# Designing a minibinder for a SWIM-type domain-containing protein

Target, a SWIM-type domain-containing protein: MQGSNEQLKRICDKIRRDKGLGRGTTAKLSALFGDRATRALEAVRRRKVKKYVYQPSGRERWVVVGRSREYMVLPDAEYCTCEDFYFQVVNGVVPHCYHILAQKIAEALKGYDLIREDDSMYEFLSKEW

Starting binder: NHLTKKEIAELLIARRRTGVEKFIAKIKRYYKSGRITKDEAEEVVSQLKKPFRDYVAYLKANA

Co-folded model of the target and the binder:
């Protein structure tokens, strides 16, 4: 688990340096995370990763749009609101859900949409998570 | 040694509680070390409580 976190960090650093995804980097992601890497890469390609900045607080929340709902990611907390996180990641069965992987890859690629929203909407929007 | 539905539910609740408590302890350490903000820490704790409560209620109703 901890070794995969360090390798993910190194992969994301390489993505930032390269400003893109090379075939070798994609292969490393798939080797480490399997199908979750495949789903994460698809989510990034389809622009499913959003960064919300709320005003005037400056609060930032990452959101990954799923098939039926939206999922919030707090990257520095290593947290996601999804069921895979709750049932598999919390107990250490897998290192990350695909939403966390997608957020990290999208951040490194700058492959996300930036959305500005009023603080007054936070309570209503967070109910979706 | 067959477990009843109730005994299975209690074991699942206990395992889930332990996992959630360990994760919250990590969140508290991250806050204390300055890795995350108070706002982020409070969000995680708030978000975890609802699915835990709902899961417990579901298991008890179906045991």
């Amino acid at each position: 688990m901890q070794g995969s976190n360090e390798q993910l960090k190194r992969i994301c650093d390489k993505i930032r340096r390269d400003k893109g995804l090379g075939r070798g980097t994609t292969a490393k992601l798939s080797a480490l995370f399997g199908d979750r890497a495949t789903r994460a890469l698809e989510a990034v390609r389809r622009r499913k990763v959003k960064k919300y900045v709320y005003q005037p607080s400056g609060r930032e929340r990452w959101v990954v749009v799923g098939r039926s709902r939206e999922y919030m990611v707090l990257p520095d907390a290593e947290y996601c609101t999804c069921e895979d996180f709750y049932f598999q990641v919390v107990n250490g069965v897998v290192p990350h859900c695909y939403h966390i992987l997608a957020q990290k890859i999208a951040e490194a690629l700058k492959g996300y949409d930036l959305i500005r929203e009023d603080d007054s909407m936070y309570e209503f929007l967070s109910k979706e998570w | 040694n067959h477990l009843t539905k109730k005994e299975i539910a209690e074991l699942l609740i206990a395992r889930r509680r332990t996992g959630v408590e360990k994760f919250i302890a990590k969140i508290k350490r991250y806050y204390k070390s300055g890795r995350i903000t108070k706002d982020e820490a409070e969000e995680v704790v708030s978000q975890l409580k609802k699915p835990f409560r709902d899961y417990v209620a579901y298991l008890k109703a179906n045991a």

All structures and effects on binding here are computed, not measured, and reflect how a model judges each interface.

## The binder's second helix

Q: What does the swap Glu43→Asn do in the binder's second helix?

A: The design ranks lower, so the starting binder remains the running best. Glu43 forms a salt bridge with the target's Arg61, hydrogen-bonds to Tyr122 and rests against Met72 and Leu74. Asn43 trades these for a hydrogen bond to the target's Trp129 backbone, and the pose shifts. Asparagine probably offers too little of either charge or hydrophobic surface here.

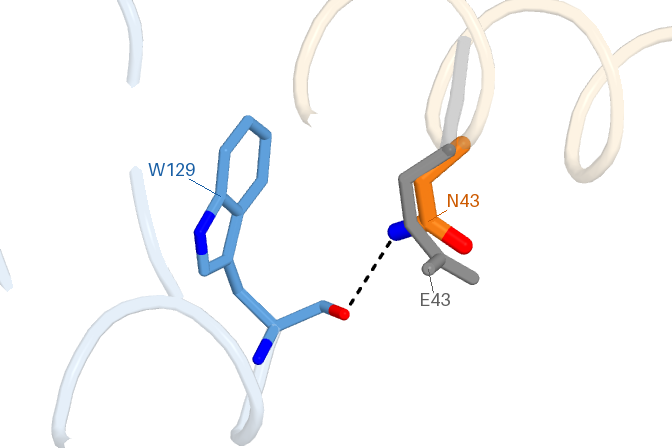
Glu43→Asn near Trp129, with the old binder laid onto the new pose, the old side chain gray, the new one orange and the target blue. These views use one predicted model apiece and draw its polar contacts as dashes; the text goes by what most predictions agree on, which may be fewer bonds.

Q: How does Pro51→Arg, further along that helix, fare?

A: It is predicted to strengthen binding and becomes the running best. Pro51 touches only the target's Tyr86. Arg51 keeps that contact, lies against Thr81 and hydrogen-bonds to the backbone of Thr81 and Cys82. The added reach may help, as may simply removing a proline, which cannot donate a helix's backbone hydrogen bond.

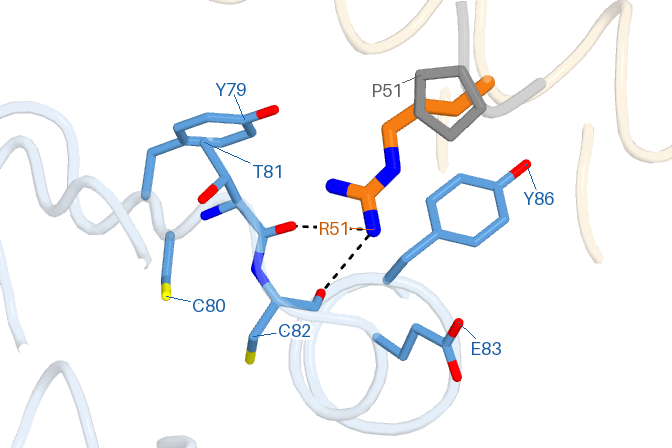
Pro51→Arg with the target's Thr81, Cys82, Glu83 and Tyr86.

## Position 16 and the charged contacts

Q: What follows from Arg16→Phe, Ile27→Leu, Ile36→Lys and Glu40→Asp together?

A: The design is far less likely to bind, by the model. In the first helix, Phe16 still touches the target's Tyr86 and Phe87 but cannot make arginine's hydrogen bonds to the Tyr86 backbone and Asn91. In the loop, Lys36 gives up isoleucine's contact with the target's Asp76 and Ala77. Leu27 stays against Ala77, and Asp40 trades the target's Leu74 for a salt bridge with Arg61. Positions 16 and 36 are plausible causes, though neither is isolated.

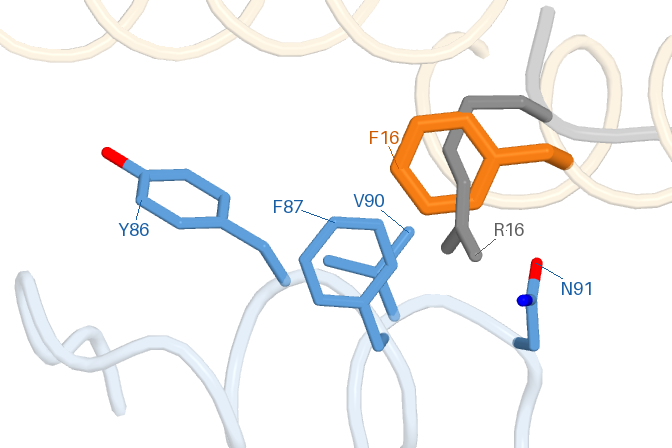
Arg16→Phe with the target's Tyr86, Phe87 and Asn91.

Q: What about Arg16→Gln, Glu40→Ala, Glu43→Asp and Arg51→Asn?

A: The design ranks about level, and the running best stays. Gln16 reproduces arginine's hydrogen bonds, Ala40 still touches the target's Leu74, and Asp43 keeps the links to Arg61 and Tyr122. Asn51 retains only the target's Tyr86, suggesting that arginine's extra backbone bonds are dispensable in this combination.

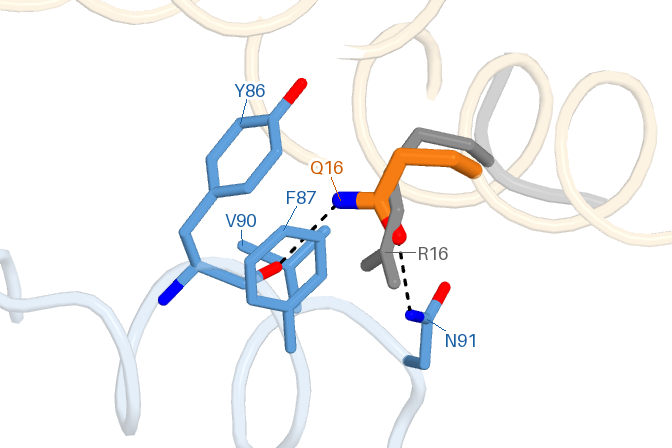
Arg16→Gln with the target's Tyr86, Phe87 and Asn91.

Q: Does Asp39→Glu, in the second helix, make a difference?

A: Predicted binding is about unchanged, and the swap is not kept. Either acid forms salt bridges with the target's Arg59 and Arg61, whose long, flexible side chains can probably accommodate both lengths.

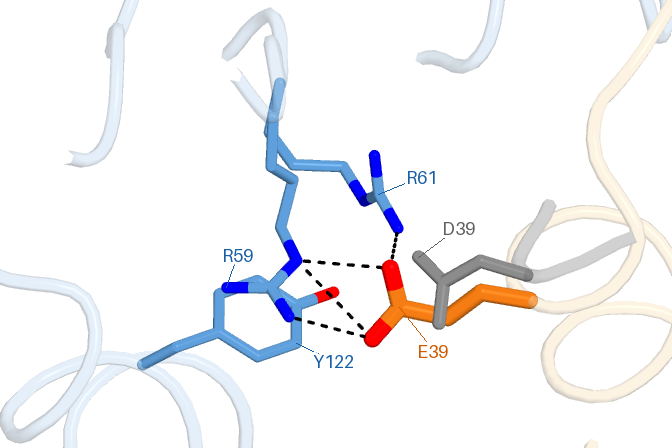
Asp39→Glu with the target's Arg59, Arg61 and Tyr122.

Q: How do Arg16→Lys, Lys38→Ala, Asp39→Glu and Glu43→Ile fare together?

A: The design ranks higher, and all four swaps enter the running best. Lys16 keeps the hydrogen bonds to the target's Tyr86 backbone and Asn91, though it leaves Phe87. Position 38 has no lasting target contact before or after, and Glu39 keeps its salt bridges. Ile43 exchanges polar links to the target's Arg61 and Tyr122 for hydrophobic contact with Leu74, while the binder's Arg51 gains a salt bridge with the target's Glu83. Covering Leu74 may help, but no single swap can take the credit.

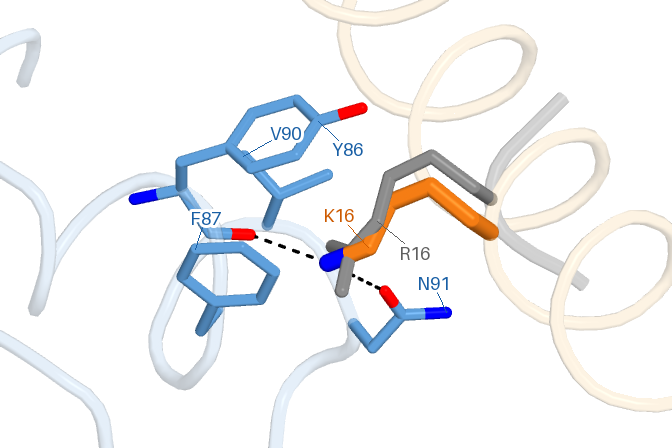
Arg16→Lys with the target's Tyr86, Phe87 and Asn91.

Q: What happens with Lys26→His in the first helix?

A: The ranking hardly moves, and Lys26 stays. Histidine, shorter and mostly uncharged, loses the salt bridge with the target's Glu78. That bridge may be expendable because the binder's Tyr30 and Arg35 also engage Glu78.

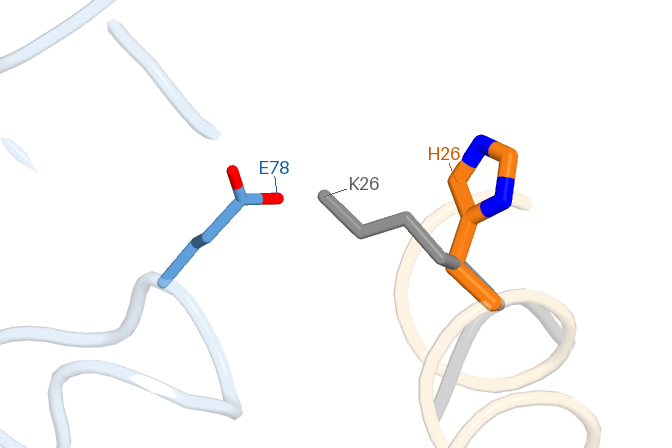
Lys26→His with the target's Glu78.

Q: What is the effect of Lys16→Gln, Glu39→Asp, Gln47→His and Arg51→Asp?

A: The design is about as likely to bind, by the model, and is not carried forward. Gln16 preserves lysine's hydrogen bonds, while Asp39 pairs with the target's Arg61 but not Arg59. His47 loses glutamine's hydrogen bond to the target's Tyr79 and only grazes the surface. Asp51 loses the bridge to the target's Glu83 but still touches Tyr86, so a positive charge there seems optional.

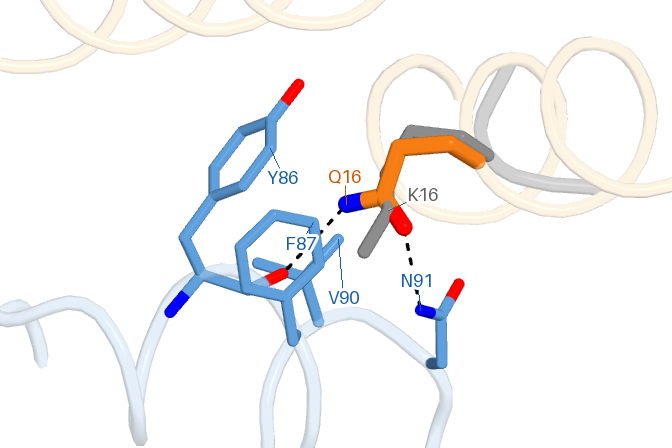
Lys16→Gln with the target's Tyr86, Phe87 and Asn91.

Q: And Lys16→Gln with Glu21→Gln, Lys22→Asn and Val44→Thr?

A: Predicted binding stays much the same, as does the running best. Gln16 again keeps its hydrogen bonds, and positions 21 and 22 make no persistent target contact in either form. Thr44, shaped much like valine, takes its place against the target's Tyr79.

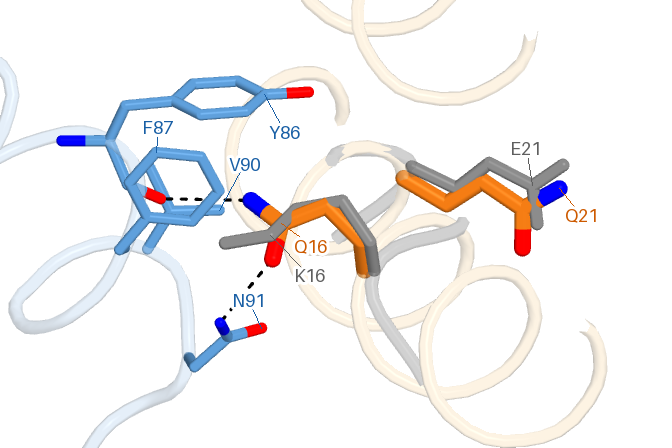
Lys16→Gln and Glu21→Gln with the target's Tyr86, Phe87 and Asn91.

Q: What does Lys16→Gln do alone?

A: It ranks about even, and Lys16 remains. Both side chains touch the target's Tyr86 and hydrogen-bond to its backbone and to Asn91. This suggests that donating hydrogen bonds matters more here than carrying a charge.

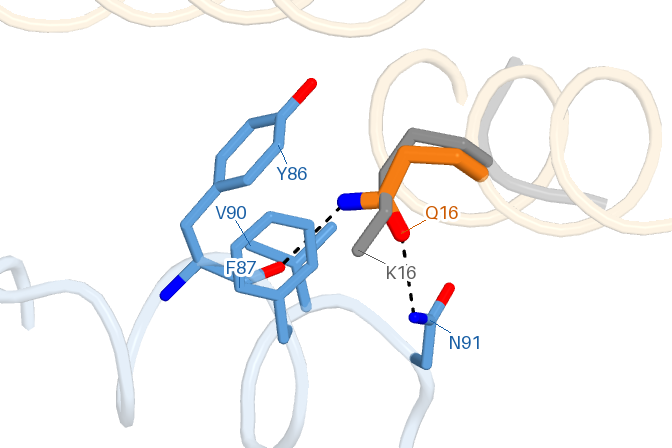
Lys16→Gln with the target's Tyr86, Phe87 and Asn91.

## The binder's loop and the helices beside it

Q: How does the binder respond to Arg15→Val, Tyr30→Phe, Arg35→Asp and Ile36→Ser?

A: These swaps are predicted to weaken binding greatly. Val15 keeps a backbone hydrogen bond to the target's Asn91, but the other three positions lose hold of the target's Asp76, Ala77 and Glu78. Phe30 lacks the hydroxyl that bonds to Glu78, and Ser36 lacks isoleucine's hydrophobic bulk. Asp35 replaces a salt bridge to Glu78 and a bond to the Asp76 backbone with a charge ill suited to an acidic patch. Their combined loss probably explains the drop.

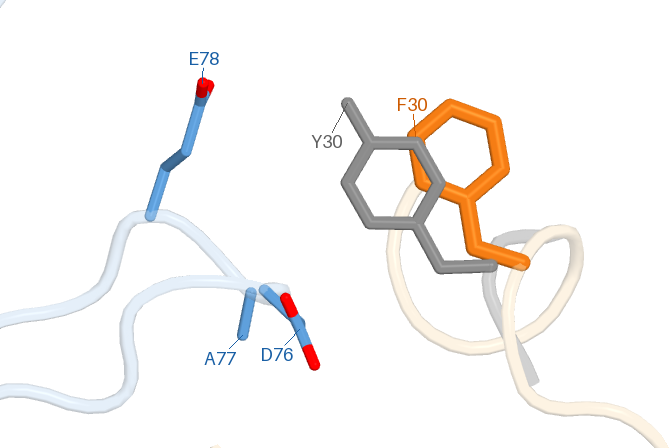
Tyr30→Phe with the target's Asp76, Ala77 and Glu78.

Q: What does Glu39→Asp do on its own?

A: The design ranks about the same, and Glu39 stays. The salt bridges with the target's Arg59 and Arg61 persist, again suggesting that either acid serves.

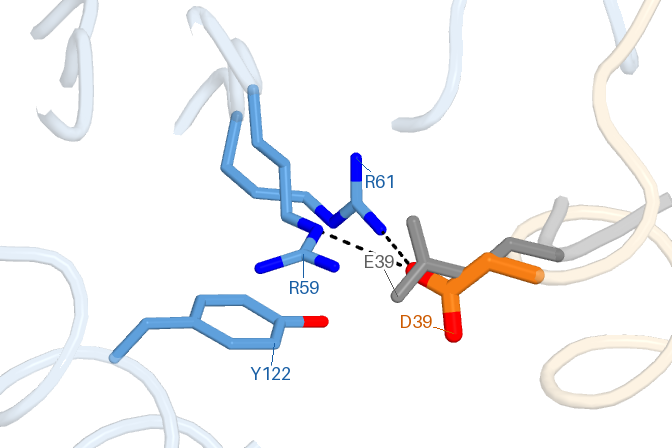
Glu39→Asp with the target's Arg59, Arg61 and Tyr122.

Q: What if Glu39→Asp comes with Ile43→Glu, Gln47→His and Arg51→Pro?

A: The design is less likely to bind, by the model. Asp39 keeps its bridges, and Glu43 leaves the target's Leu74 for Arg61, Met72 and Tyr122. His47 touches the target's Tyr79, Thr81 and Trp129 without glutamine's hydrogen bond, and Pro51 keeps Tyr86 but loses Glu83. Since Asp39 and His47 are tolerated in earlier designs, the reversions at 43 and 51 are the likelier causes.

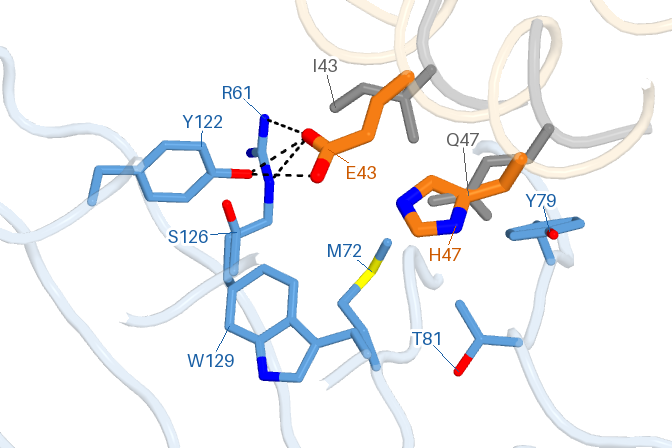
Ile43→Glu and Gln47→His with the target's Arg61, Met72, Tyr79, Thr81, Tyr122 and Trp129.

## Around the target's Tyr79 and Tyr86

Q: Where does a design with Arg15→Gln, Ile43→Met, Leu48→Tyr and Phe52→Ile rank?

A: It ranks far lower. Gln15 loses the target's Asn91, Met43 moves from Leu74 to Met72, and Ile52 loses phenylalanine's faint contact with Tyr86. Leu48 sits against the target's Tyr79 and Tyr86, whereas Tyr48 touches Tyr86 and Val90. The binder's Lys16 also loses its bond to the target's Asn91. The larger ring at 48 may disturb the fit, though this design cannot single it out.

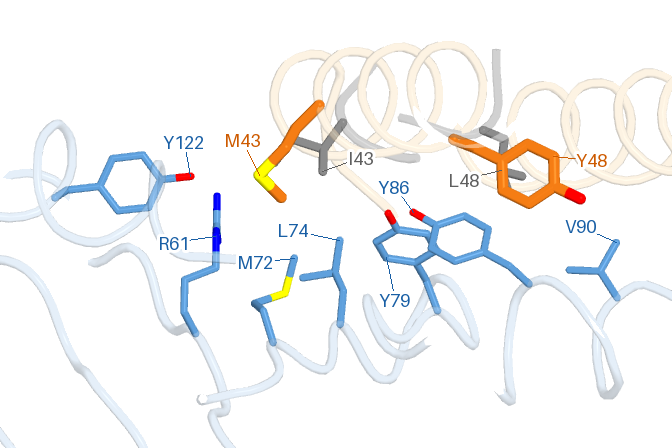
Leu48→Tyr and Ile43→Met with the target's Met72, Leu74, Tyr79, Tyr86 and Val90.

Q: What comes of Ile43→Asn, Val44→Ile, Arg51→Pro and Phe52→Leu?

A: Predicted binding weakens sharply. Ile44 still meets the target's Tyr79, but position 43 lets go of Leu74, position 51 of Glu83 and Tyr86, and position 52 of Tyr86. The pose shifts, and the binder's Lys16 also parts from the target's Tyr86. Asn43 and Pro51 each fare worse in earlier single-swap comparisons, so both may contribute.

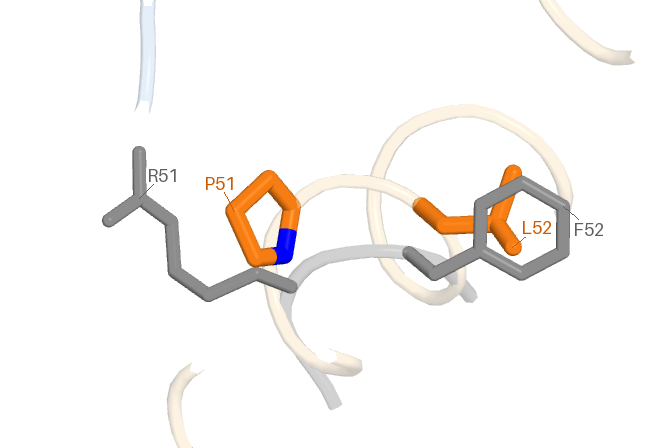
Arg51→Pro and Phe52→Leu, with the old binder laid onto the new pose and no target residue close enough to draw.

Q: What does Leu48→Tyr do by itself?

A: The design is much less likely to bind, by the model. Tyr48 keeps leucine's contacts with the target's Tyr79 and Tyr86 and adds Phe85 and Val90. Yet the binder's Ile43, Gln47 and Tyr55 lose their packing against the target's Leu74, Tyr79 and Tyr86, respectively. The bulky ring probably props the second helix away, so extra contacts at one position cost contacts along its length.

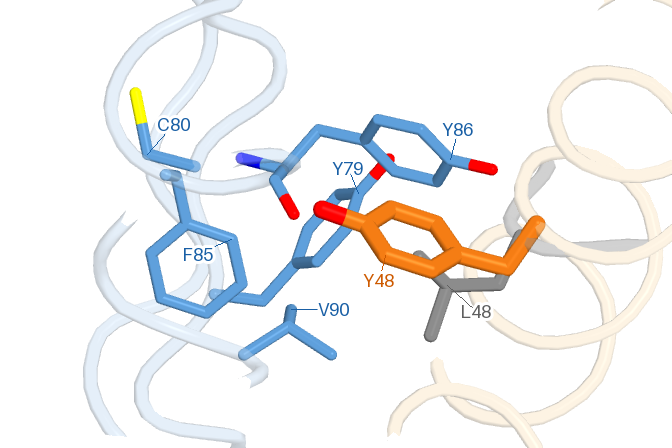
Leu48→Tyr with the target's Tyr79, Phe85, Tyr86 and Val90.

## The binder's first helix and its neighbors

Q: How do Arg15→Glu, Val20→Leu, Lys26→Arg and Ile27→Leu fare?

A: The design ranks about level and is not kept. Glu15 retains the backbone hydrogen bond to the target's Asn91, and Leu20 settles against Val90, which valine only brushes. Arg26 and Leu27 preserve the chemistry of the residues they replace, along with their respective contacts to the target's Glu78 and Ala77.

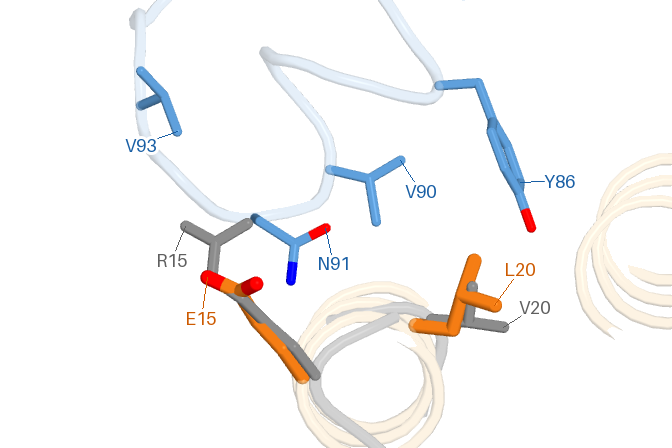
Arg15→Glu and Val20→Leu with the target's Tyr86, Val90, Asn91 and Val93.

Q: Does Arg15→Gln alone change anything?

A: Predicted binding is essentially unchanged, and Arg15 stays. Gln15 no longer rests against the target's Asn91, but the hydrogen bond survives, since it comes from the binder's backbone and needs no particular side chain.

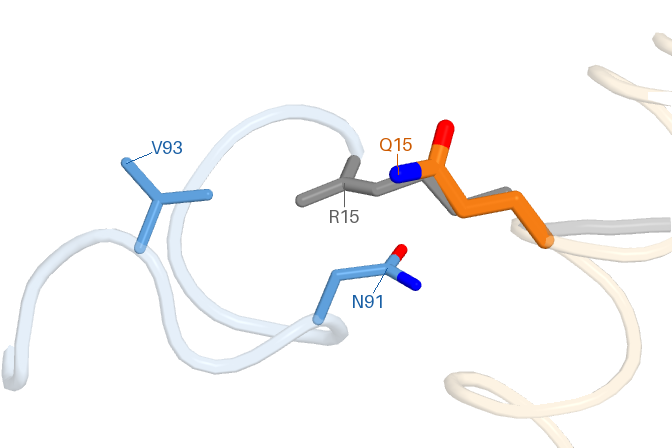
Arg15→Gln with the target's Asn91 and Val93.

Q: What happens with Phe23→Leu, Lys26→Tyr, Val44→Lys and Leu48→Met?

A: The design ranks far lower, and the model cannot place it reliably, so its contacts are unknown. In the running best, Phe23, Val44 and Leu48 all surround the target's Tyr79, while Lys26 pairs with Glu78. Shrinking Phe23 and introducing a charge at 44 may break up that hydrophobic cluster, but no swap is isolated.

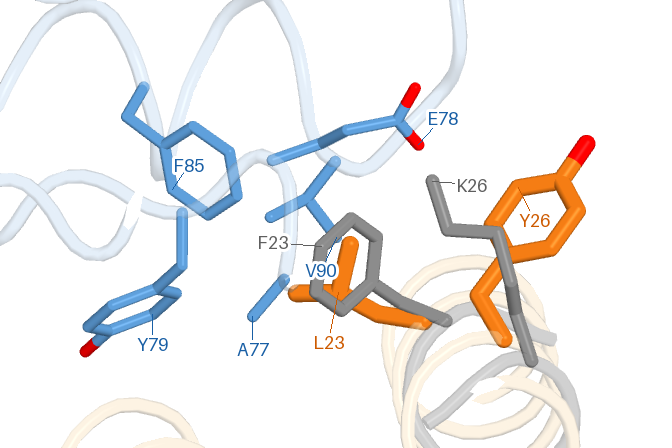
Phe23→Leu and Lys26→Tyr, laid onto the earlier design's pose, with the target's Ala77, Glu78, Tyr79, Phe85 and Val90.

## The whole interface

The best design overall carries Arg16→Lys, Lys38→Ala, Asp39→Glu, Glu43→Ile and Pro51→Arg. It ranks far higher than the starting binder, and its interface is predicted with confidence.

Final binder: NHLTKKEIAELLIARKRTGVEKFIAKIKRYYKSGRITAEEAEIVVSQLKKRFRDYVAYLKANA

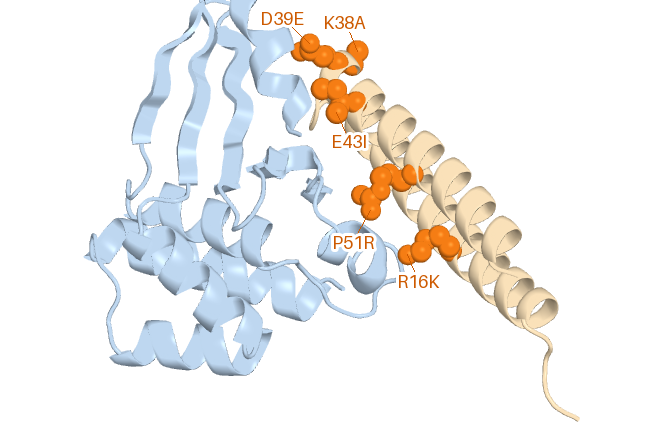
The final complex, with the target pale blue, the binder pale orange and the side chains that differ from the start as orange spheres.

The predictions favor a snug hydrophobic cluster around the target's Tyr79, Phe85 and Tyr86, built from the binder's Phe23, a small uncharged residue at 44 and Leu48. They favor a hydrogen-bond donor at binder position 16 (lysine, arginine or glutamine) for the target's Tyr86 backbone and Asn91. Tyr30, Arg35 and Ile36 are best kept together against the target's Asp76, Ala77 and Glu78.

Either acid at binder position 39 suits the target's Arg59 and Arg61. The best design puts isoleucine at 43 against the target's Leu74, though that swap's own contribution is untested. Arginine ranks above proline at 51, where asparagine and aspartate are also tolerated alongside other swaps. Binder positions 15 and 26 are forgiving.

The predictions argue against tyrosine at 48, asparagine at 43 and proline at 51. Less certainly, because these come only in combinations, they argue against phenylalanine at 16, lysine at 44 and an acid at 35 facing the target's acidic patch.